# Substitutions in a nanobody against a cupin domain protein

The target was the (S)-ureidoglycine aminohydrolase cupin domain-containing protein from Burkholderiales.

Target sequence: MSKLIRIETQDLSRAKSGKPSRPISGNTTYLTLESFTASNDQLSSGVWEATAGSFRSNCAGYVEFCHILEGRCRVVDPDGTSHSFAAGDSFVLPEGFTGHWEVDERVKKVFFIAQTNSSGA

Starting nanobody, numbered sequentially rather than by an antibody scheme: EVQLVESGGGVVQPGGSLRLSCAASGFTLSKLQMSWVRQAPGKGPEWVSRISSDGSGKYYADSVKGRFTISRDNSKNTLYLQMNSLRPEDTALYYCARWSHHDPMDTSSSQGTLVTVSS

Structure prediction before any mutation:
């Protein structure tokens, strides 16, 4: 039987590190720790933390819910409209979002991702 | 240094077959979801197929379902795409991509491999 799963947000010792593949400025690095995955990686949830900088974002084939725990960022639509977020703010990156992120202060978010480009599963 | 190197492209007649390979270095393939993405001339990138990190889930765009098969060989750190019953509309530059937040179709570290389907 499935039980509730806590999202680990503080102990990132097992997080995977990475860098944006399409940076714009700065030297952003990030950590991702997935506390939950299901349906052959179609669903995932966890915490993501990123250092200051900016990078392009492409949500091809998935939708993402984000809730900011710490820091400050802006997410910029493809048309240039900027949206500011800080601790306590939530937003959705819809499937196909191709804007960019500007991390102003090291940001930590919890996320839930659902893949949308599956074979009907 | 993370690198993805695609190979196996070429010119083939309609109805033909090709097998694409993607050799990964600088990271462990078996820990990540992987995708094939293609881009036809003058068009945006199109997701083709995805395989779960352990290989048990395989997913396909409707346009290729039943004709293409994704697979991985974790001992060789290599991803494959078997393409059968090729059609002219499959003509594109094919890339492999690793899953990442904000850029799951990232092809910036590779040149891709060209598949041309014409008579």
């Amino acid at each position: 039987m499935s039980k509730l799963i806590r999202i680990e947000t503080q102990d990132l010792s097992r997080a995977k590190s990475g860098k944006p593949s399409r940076p714009i400025s700065g030297n952003t690095t990030y950590l991702t720790l997935e506390s939950f995955t299901a349906s052959n990686d179609q669903l995932s949830s966890g915490v993501w933390e990123a250092t200051a900088g900016s990078f392009r974002s492409n949500c091809a084939g998935y939708v993402e819910f984000c809730h900011i725990l710490e820091g400050r960022c802006r997410v910029v639509d493809p048309d240039g409209t900027s949206h500011s977020f800080a601790a306590g703010d939530s937003f959705v990156l819809p499937e196909g979002f191709t804007g960019h992120w500007e991390v102003d202060e090291r940001v930590k978010k919890v996320f839930f991702i659902a893949q949308t480009n599956s074979s009907g599963a | 240094e993370v690198q993805l190197v695609e190979s196996g492209g070429g010119v083939v007649q309609p109805g033909g077959s090709l097998r694409l390979s993607c050799a990964a270095s600088g990271f462990t393939l078996s820990k990540l979801q992987m995708s094939w993405v293609r881009q036809a001339p003058g068009k945006g990138p199109e997701w083709v197929s995805r395989i779960s990190s352990d290989g048990s889930g395989k997913y396909y765009a409707d346009s290729v379902k039943g004709r293409f098969t994704i697979s991985r060989d974790n001992s060789k750190n290599t991803l494959y795409l078997q393409m059968n019953s090729l059609r002219p509309e499959d003509t594109a530059l094919y890339y492999c991509a690793r899953w990442s937040h904000h850029d799951p179709m990232d092809t910036s570290s590779s040149q891709g491999t060209l598949v041309t389907v014409s008579s």

All structures and binding outcomes here were computational estimates, and none was measured.

## The binder's CDRs and adjoining framework

For the K31R and D106Y variant, binding was predicted to be worse than for the starting design, which was the current lead. The pair kept a positive charge in CDR1 and traded an acid for an aromatic ring in CDR3. Neither design could be placed reliably on the target, so no contact explained the loss.

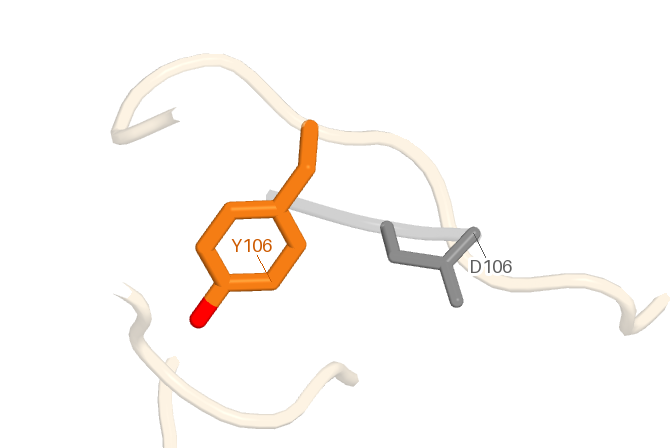
D106Y, with the old binder laid onto the new pose, the old side chain gray and the new one orange; target residues, blue in close-ups, are too distant to appear here. Throughout, dashed lines are the polar contacts of just the one model drawn; the text counts only contacts that most of the models share.

For S56Y with G57N, we would expect weaker binding than the current lead's. Both substitutions added bulk to CDR2, and replacing glycine can restrict a turn, but the binding geometry was too uncertain to establish a cause.

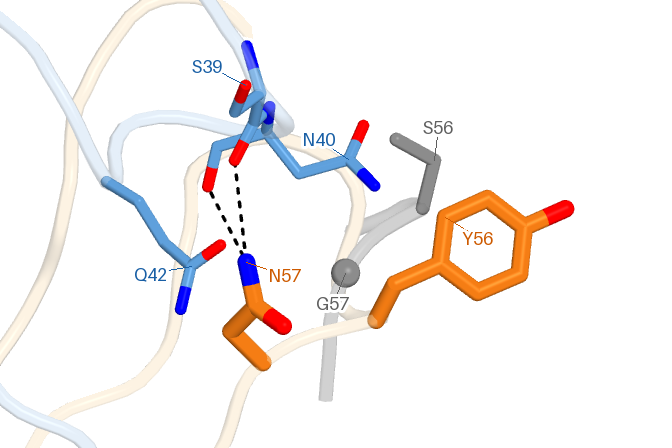
S56Y and G57N, with target Ser39, Asn40 and Gln42.

G57Y alone was flagged as possibly making no difference to predicted affinity, and it was not kept. Binder position 57 apparently tolerated a large ring in this background, although the model still gave no trustworthy contacts.

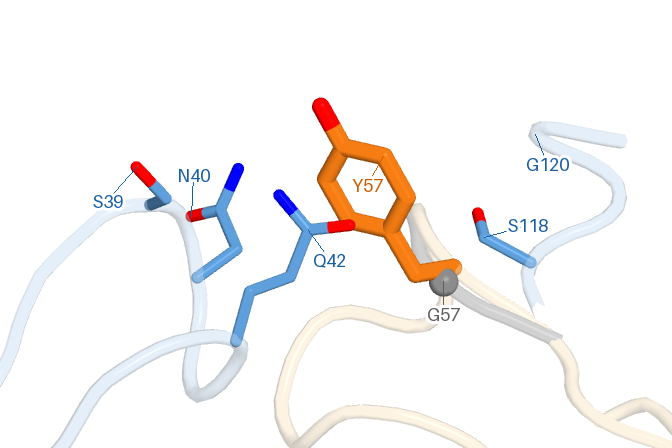
G57Y, with the old binder laid onto the new pose, and target Ser39, Asn40, Gln42, Ser118 and Gly120.

The Q33Y and S53Y variant was modelled to bind worse. Aromatic rings replaced two smaller polar side chains, but without a dependable complex, the loss could not be traced to either.

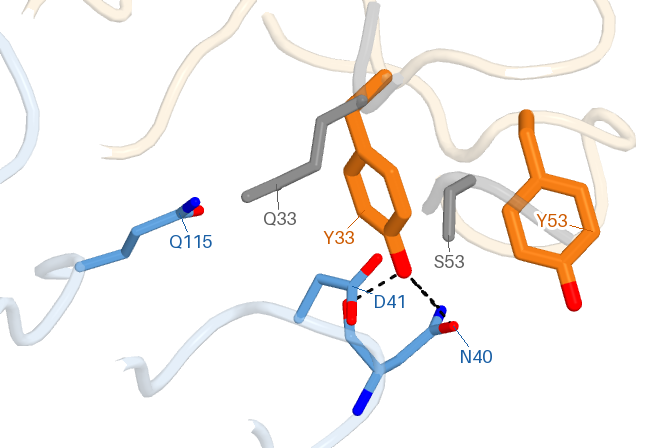
Q33Y and S53Y, with target Asn40, Asp41 and Gln115.

For R50I, expected binding was weaker than the current lead's. Isoleucine removed a positive charge and hydrogen-bond donors just ahead of CDR2. That polar chemistry may have mattered, though its partners could not be identified from these models.

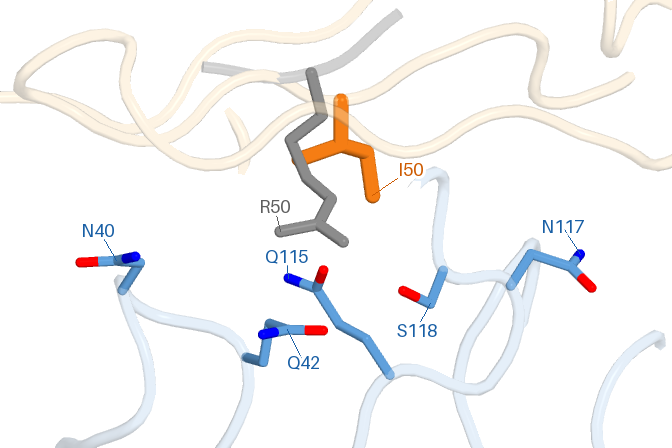
R50I, with target Asn40, Gln42, Gln115, Asn117 and Ser118.

The prediction for G57R flagged a possible affinity loss. Since tyrosine had been neutral at this position, bulk alone seemed an unlikely cause. Arginine's charge was a candidate, which the uncertain placement could not confirm.

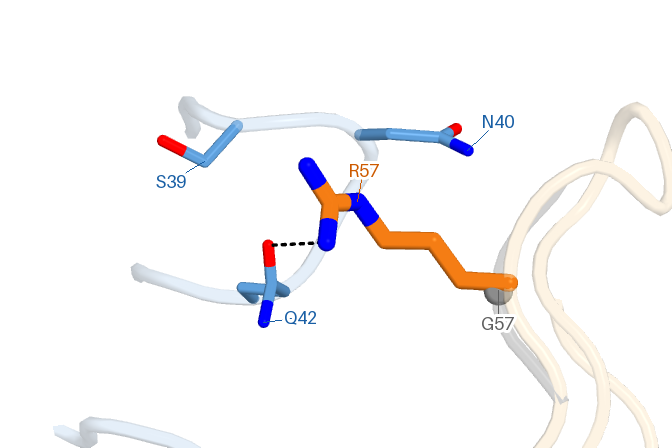
G57R, with the old binder superposed on the new pose, and target Ser39, Asn40 and Gln42.

With S52T and S56Y, the nanobody was computed to bind worse. Two CDR2 serines grew larger while keeping a hydroxyl, and the contacts remained unresolved. Binder Tyr56 had now appeared in two poorer variants, but never by itself.

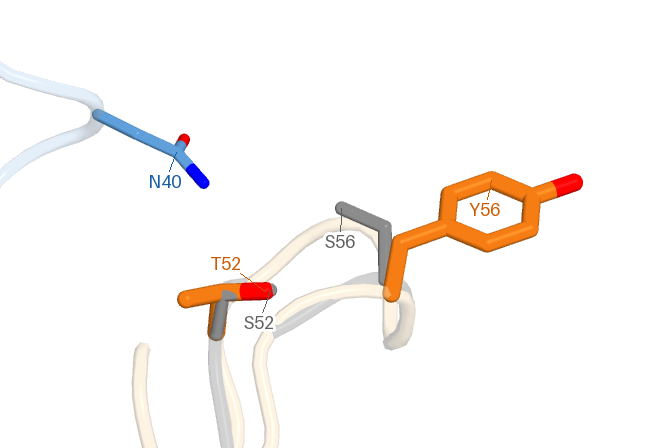
S52T and S56Y, with the old binder laid onto the new pose, and target Asn40.

For S100L, we would expect binding on par with the current lead's. A larger, hydrophobic side chain at this CDR3 position did not settle the binder's orientation, and serine was retained.

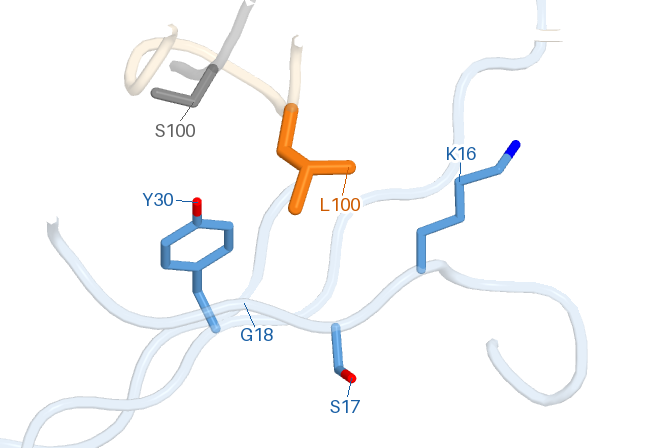
S100L, with target Lys16, Ser17, Gly18 and Tyr30.

S53D with H101A was flagged for a possible drop in predicted affinity. The pair added an acid to CDR2 and removed a ring from CDR3, with no reliable contacts to separate their effects. The starting design remained the current lead.

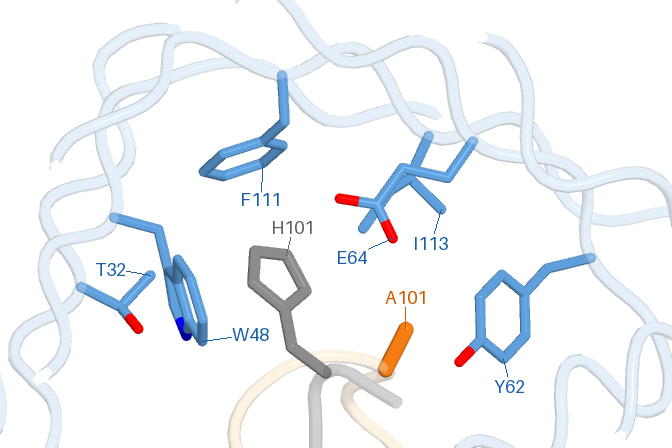
H101A, with target Thr32, Trp48, Tyr62, Glu64, Phe111 and Ile113.

## The CDR1 and CDR2 side of the interface

The S53K variant was predicted to bind far better, and it became the current lead. The nanobody now took a well-defined position on the target. Binder Lys53 formed salt bridges with target Glu34 and Asp41, and it also rested against Asp41 and hydrogen-bonded to it through the binder's backbone.

This single substitution isolated the gain. A long, positive side chain probably suited the two acids in a way that a short, neutral serine could not. That reading also fitted the poorer variants carrying tyrosine or aspartate here, although each had included a second substitution.

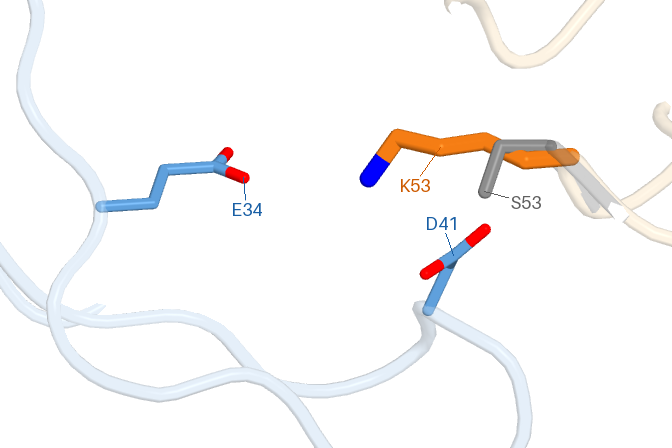
S53K, with target Glu34 and Asp41.

For K31D with K58S, we would expect stronger binding than the current lead's, and both were carried forward. Binder Lys31 had only grazed target Lys16, a like charge, whereas Asp31 formed a salt bridge with it. Binder Lys58 had brushed target Ser119 and Gly120, while Ser58 made no lasting contact.

Elsewhere, binder Gln33 gained a hydrogen bond to the backbone of target Asp41, and binder Trp47 settled against target Ser119. Binder Tyr59 lost its packing against target Ser118, and binder Tyr60 lost contacts with Ser118 and Gly120. Turning repulsion into attraction at position 31 was a plausible source of the gain, but neither substitution was tested alone.

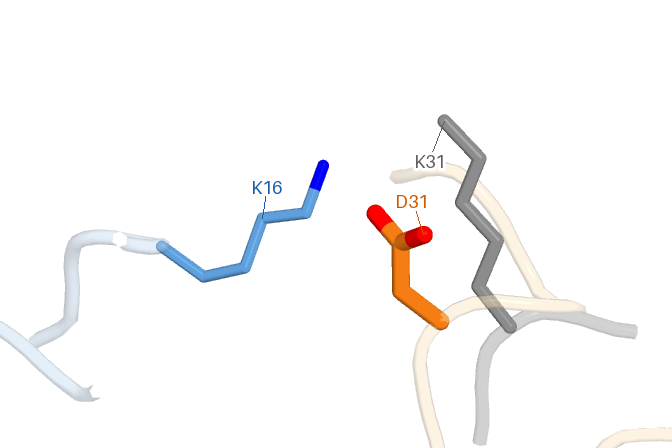
K31D, with target Lys16.

## CDR3 and CDR2 across the target's surface

K53R with H101I was flagged for a possible gain in predicted affinity, and this variant became the current lead. Binder Arg53 preserved lysine's interactions, including the salt bridges to target Glu34 and Asp41. Binder His101 had lain against target Trp48, Phe111 and Ile113, while Ile101 kept only Phe111 and Ile113.

Binder Tyr59 now packed against target Ser118 and Ser119, and binder Tyr60 against target Gly120, while the recently gained Gln33 and Trp47 contacts disappeared. A compact hydrocarbon may have matched the hydrophobic patch better than a polar imidazole, but arginine could also have contributed.

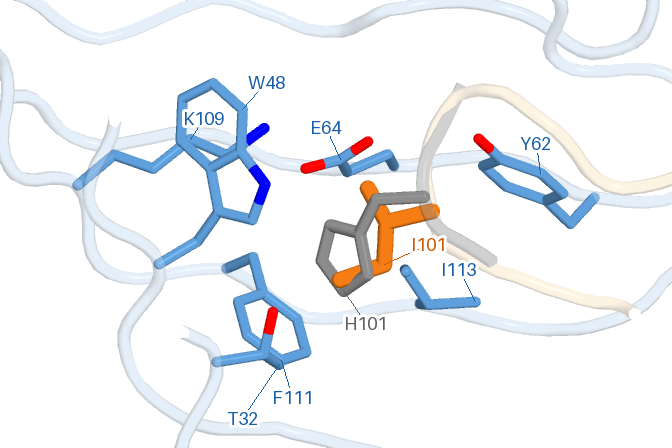
H101I, with target residues including Trp48, Phe111 and Ile113.

The I101M and H102L variant was modelled to bind worse and was dropped. Binder Met101 retained target Phe111 and Ile113 and also reached Trp48 and Glu64. Binder Leu102 kept histidine's backbone hydrogen bonds to target Arg22, Asn58 and Tyr62, along with its packing against Phe55 and Ser57. However, it lost the hydrogen bond to Ser57 and the contacts with Trp48 and Trp101.

Contacts also changed around binder Gln33, Arg50 and Tyr59. Histidine's combination of a flat ring and polar nitrogens was probably hard to replace at position 102, though methionine's share in the result was unknown.

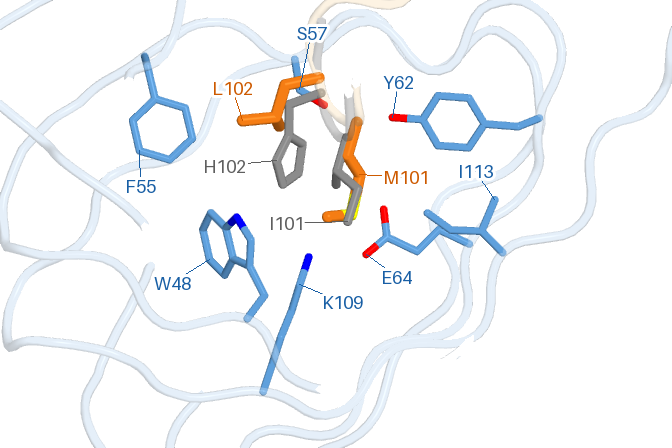
I101M and H102L, with target residues including Trp48, Phe55, Ser57, Glu64 and Ile113.

For D106T with S108P, expected binding was far weaker than the current lead's. Binder Asp106 had rested against target Ser21, which Thr106 only skimmed, and Pro108 lost serine's faint contact with the same residue. The nanobody shifted on the target: binder Arg50 lost target Gln42 and Gln115, and binder Tyr60 lost target Gly120.

New contacts, including a hydrogen bond from binder His102 to target Glu64, did not compensate. Proline's constrained backbone might have reshaped the end of CDR3, but removing the aspartate could have mattered too.

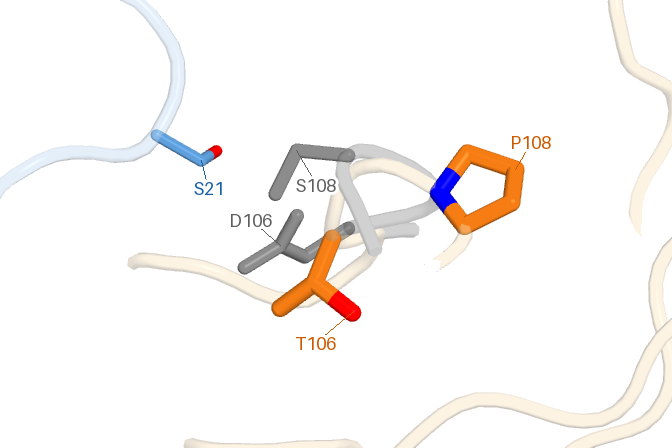
D106T and S108P, with target Ser21.

The prediction for R50S with W99S flagged a possible large loss of affinity. Binder Arg50 had hydrogen-bonded to target Gln42 and Asn117 and leaned on Gln115, while binder Trp99 had packed against target Tyr62 and Gln115. Neither serine held a stable contact.

Binder His102 also lost its hydrogen bonds to target Arg22 and Ser57 and its packing against Phe55, although new contacts formed with target Glu34, Glu64 and Gln115. The serines were presumably too short to span the interface. The earlier R50I result supported a role for arginine, whereas tryptophan's contribution was never isolated.

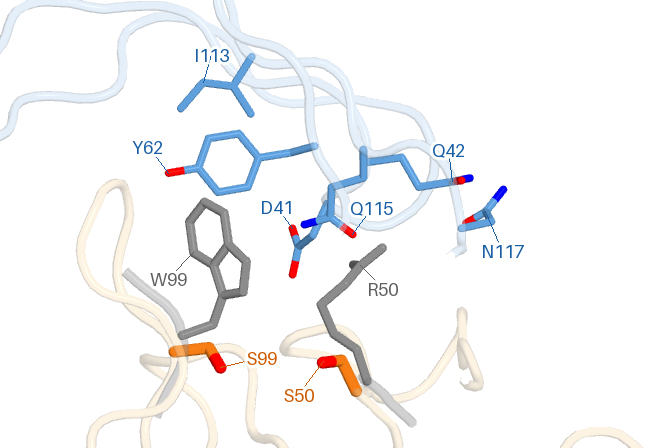
R50S and W99S, with target residues including Gln42, Tyr62, Gln115 and Asn117.

The G57F and I101Y variant was computed to bind far worse. Binder Gly57 had scarcely met target Asn40, while Phe57 packed against both Asn40 and Ser119. Binder Tyr101 kept target Ile113 and added a hydrogen bond to Ser44, but lost Phe111. Binder Arg50 exchanged its hydrogen bonds with target Gln42 and Asn117 for bonding to Gln115.

Tyrosine may have been too bulky for the site that isoleucine had occupied. The neutral G57Y result pointed the same way, but it came from a different background and did not rule out a cost from Phe57.

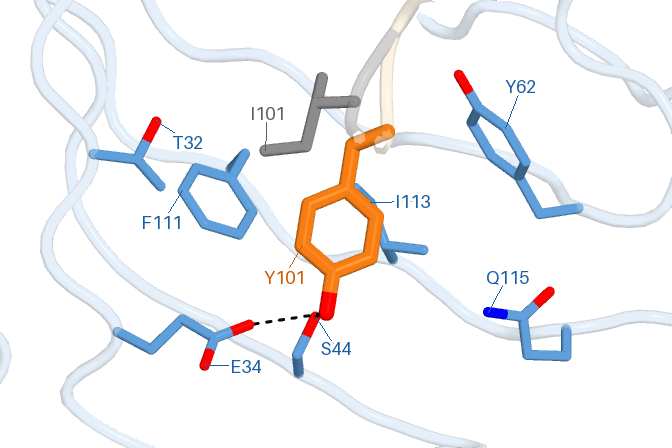
I101Y, with target residues including Ser44, Phe111, Ile113 and Gln115.

## The whole interface

The best design overall carried K31D, S53R, K58S and H101I relative to the start. It was predicted to bind far better than the starting nanobody, with a confidently modelled interface.

Final sequence: EVQLVESGGGVVQPGGSLRLSCAASGFTLSDLQMSWVRQAPGKGPEWVSRISRDGSGSYYADSVKGRFTISRDNSKNTLYLQMNSLRPEDTALYYCARWSIHDPMDTSSSQGTLVTVSS

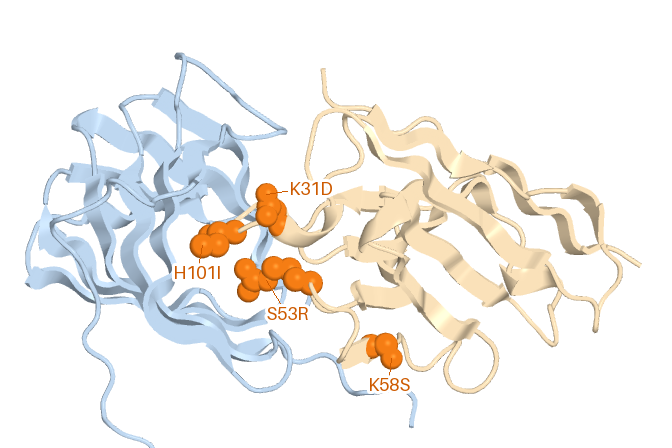
The final complex, with the target pale blue, the binder pale orange and side chains that differ from the start as orange spheres.

Most clearly, the predictions favored a long, positive side chain at binder position 53, facing target Glu34 and Asp41. Evidence from paired substitutions also favored an acid at position 31 opposite target Lys16, a compact hydrophobic residue at 101 against target Phe111 and Ile113, and histidine at 102 between target Ser57 and the nearby aromatic rings.

They likewise favored keeping binder Arg50 for its polar reach, Trp99 for its broad packing surface and Asp106 beside target Ser21. Other modelled contacts were never varied, including binder Asp103's salt bridge with target Arg22 and the contacts of binder Tyr59, Tyr60 and Lys65 along the target's C-terminal tail.

The predictions disfavored isoleucine at binder position 50 and arginine at 57 as single substitutions. Within pairs, they disfavored tyrosine at 53, 56 or 101, an acid at 53, serines at 50 and 99, leucine at 102 and proline at 108. Overall, they favored matching the target's local charge and shape over simply adding bulk.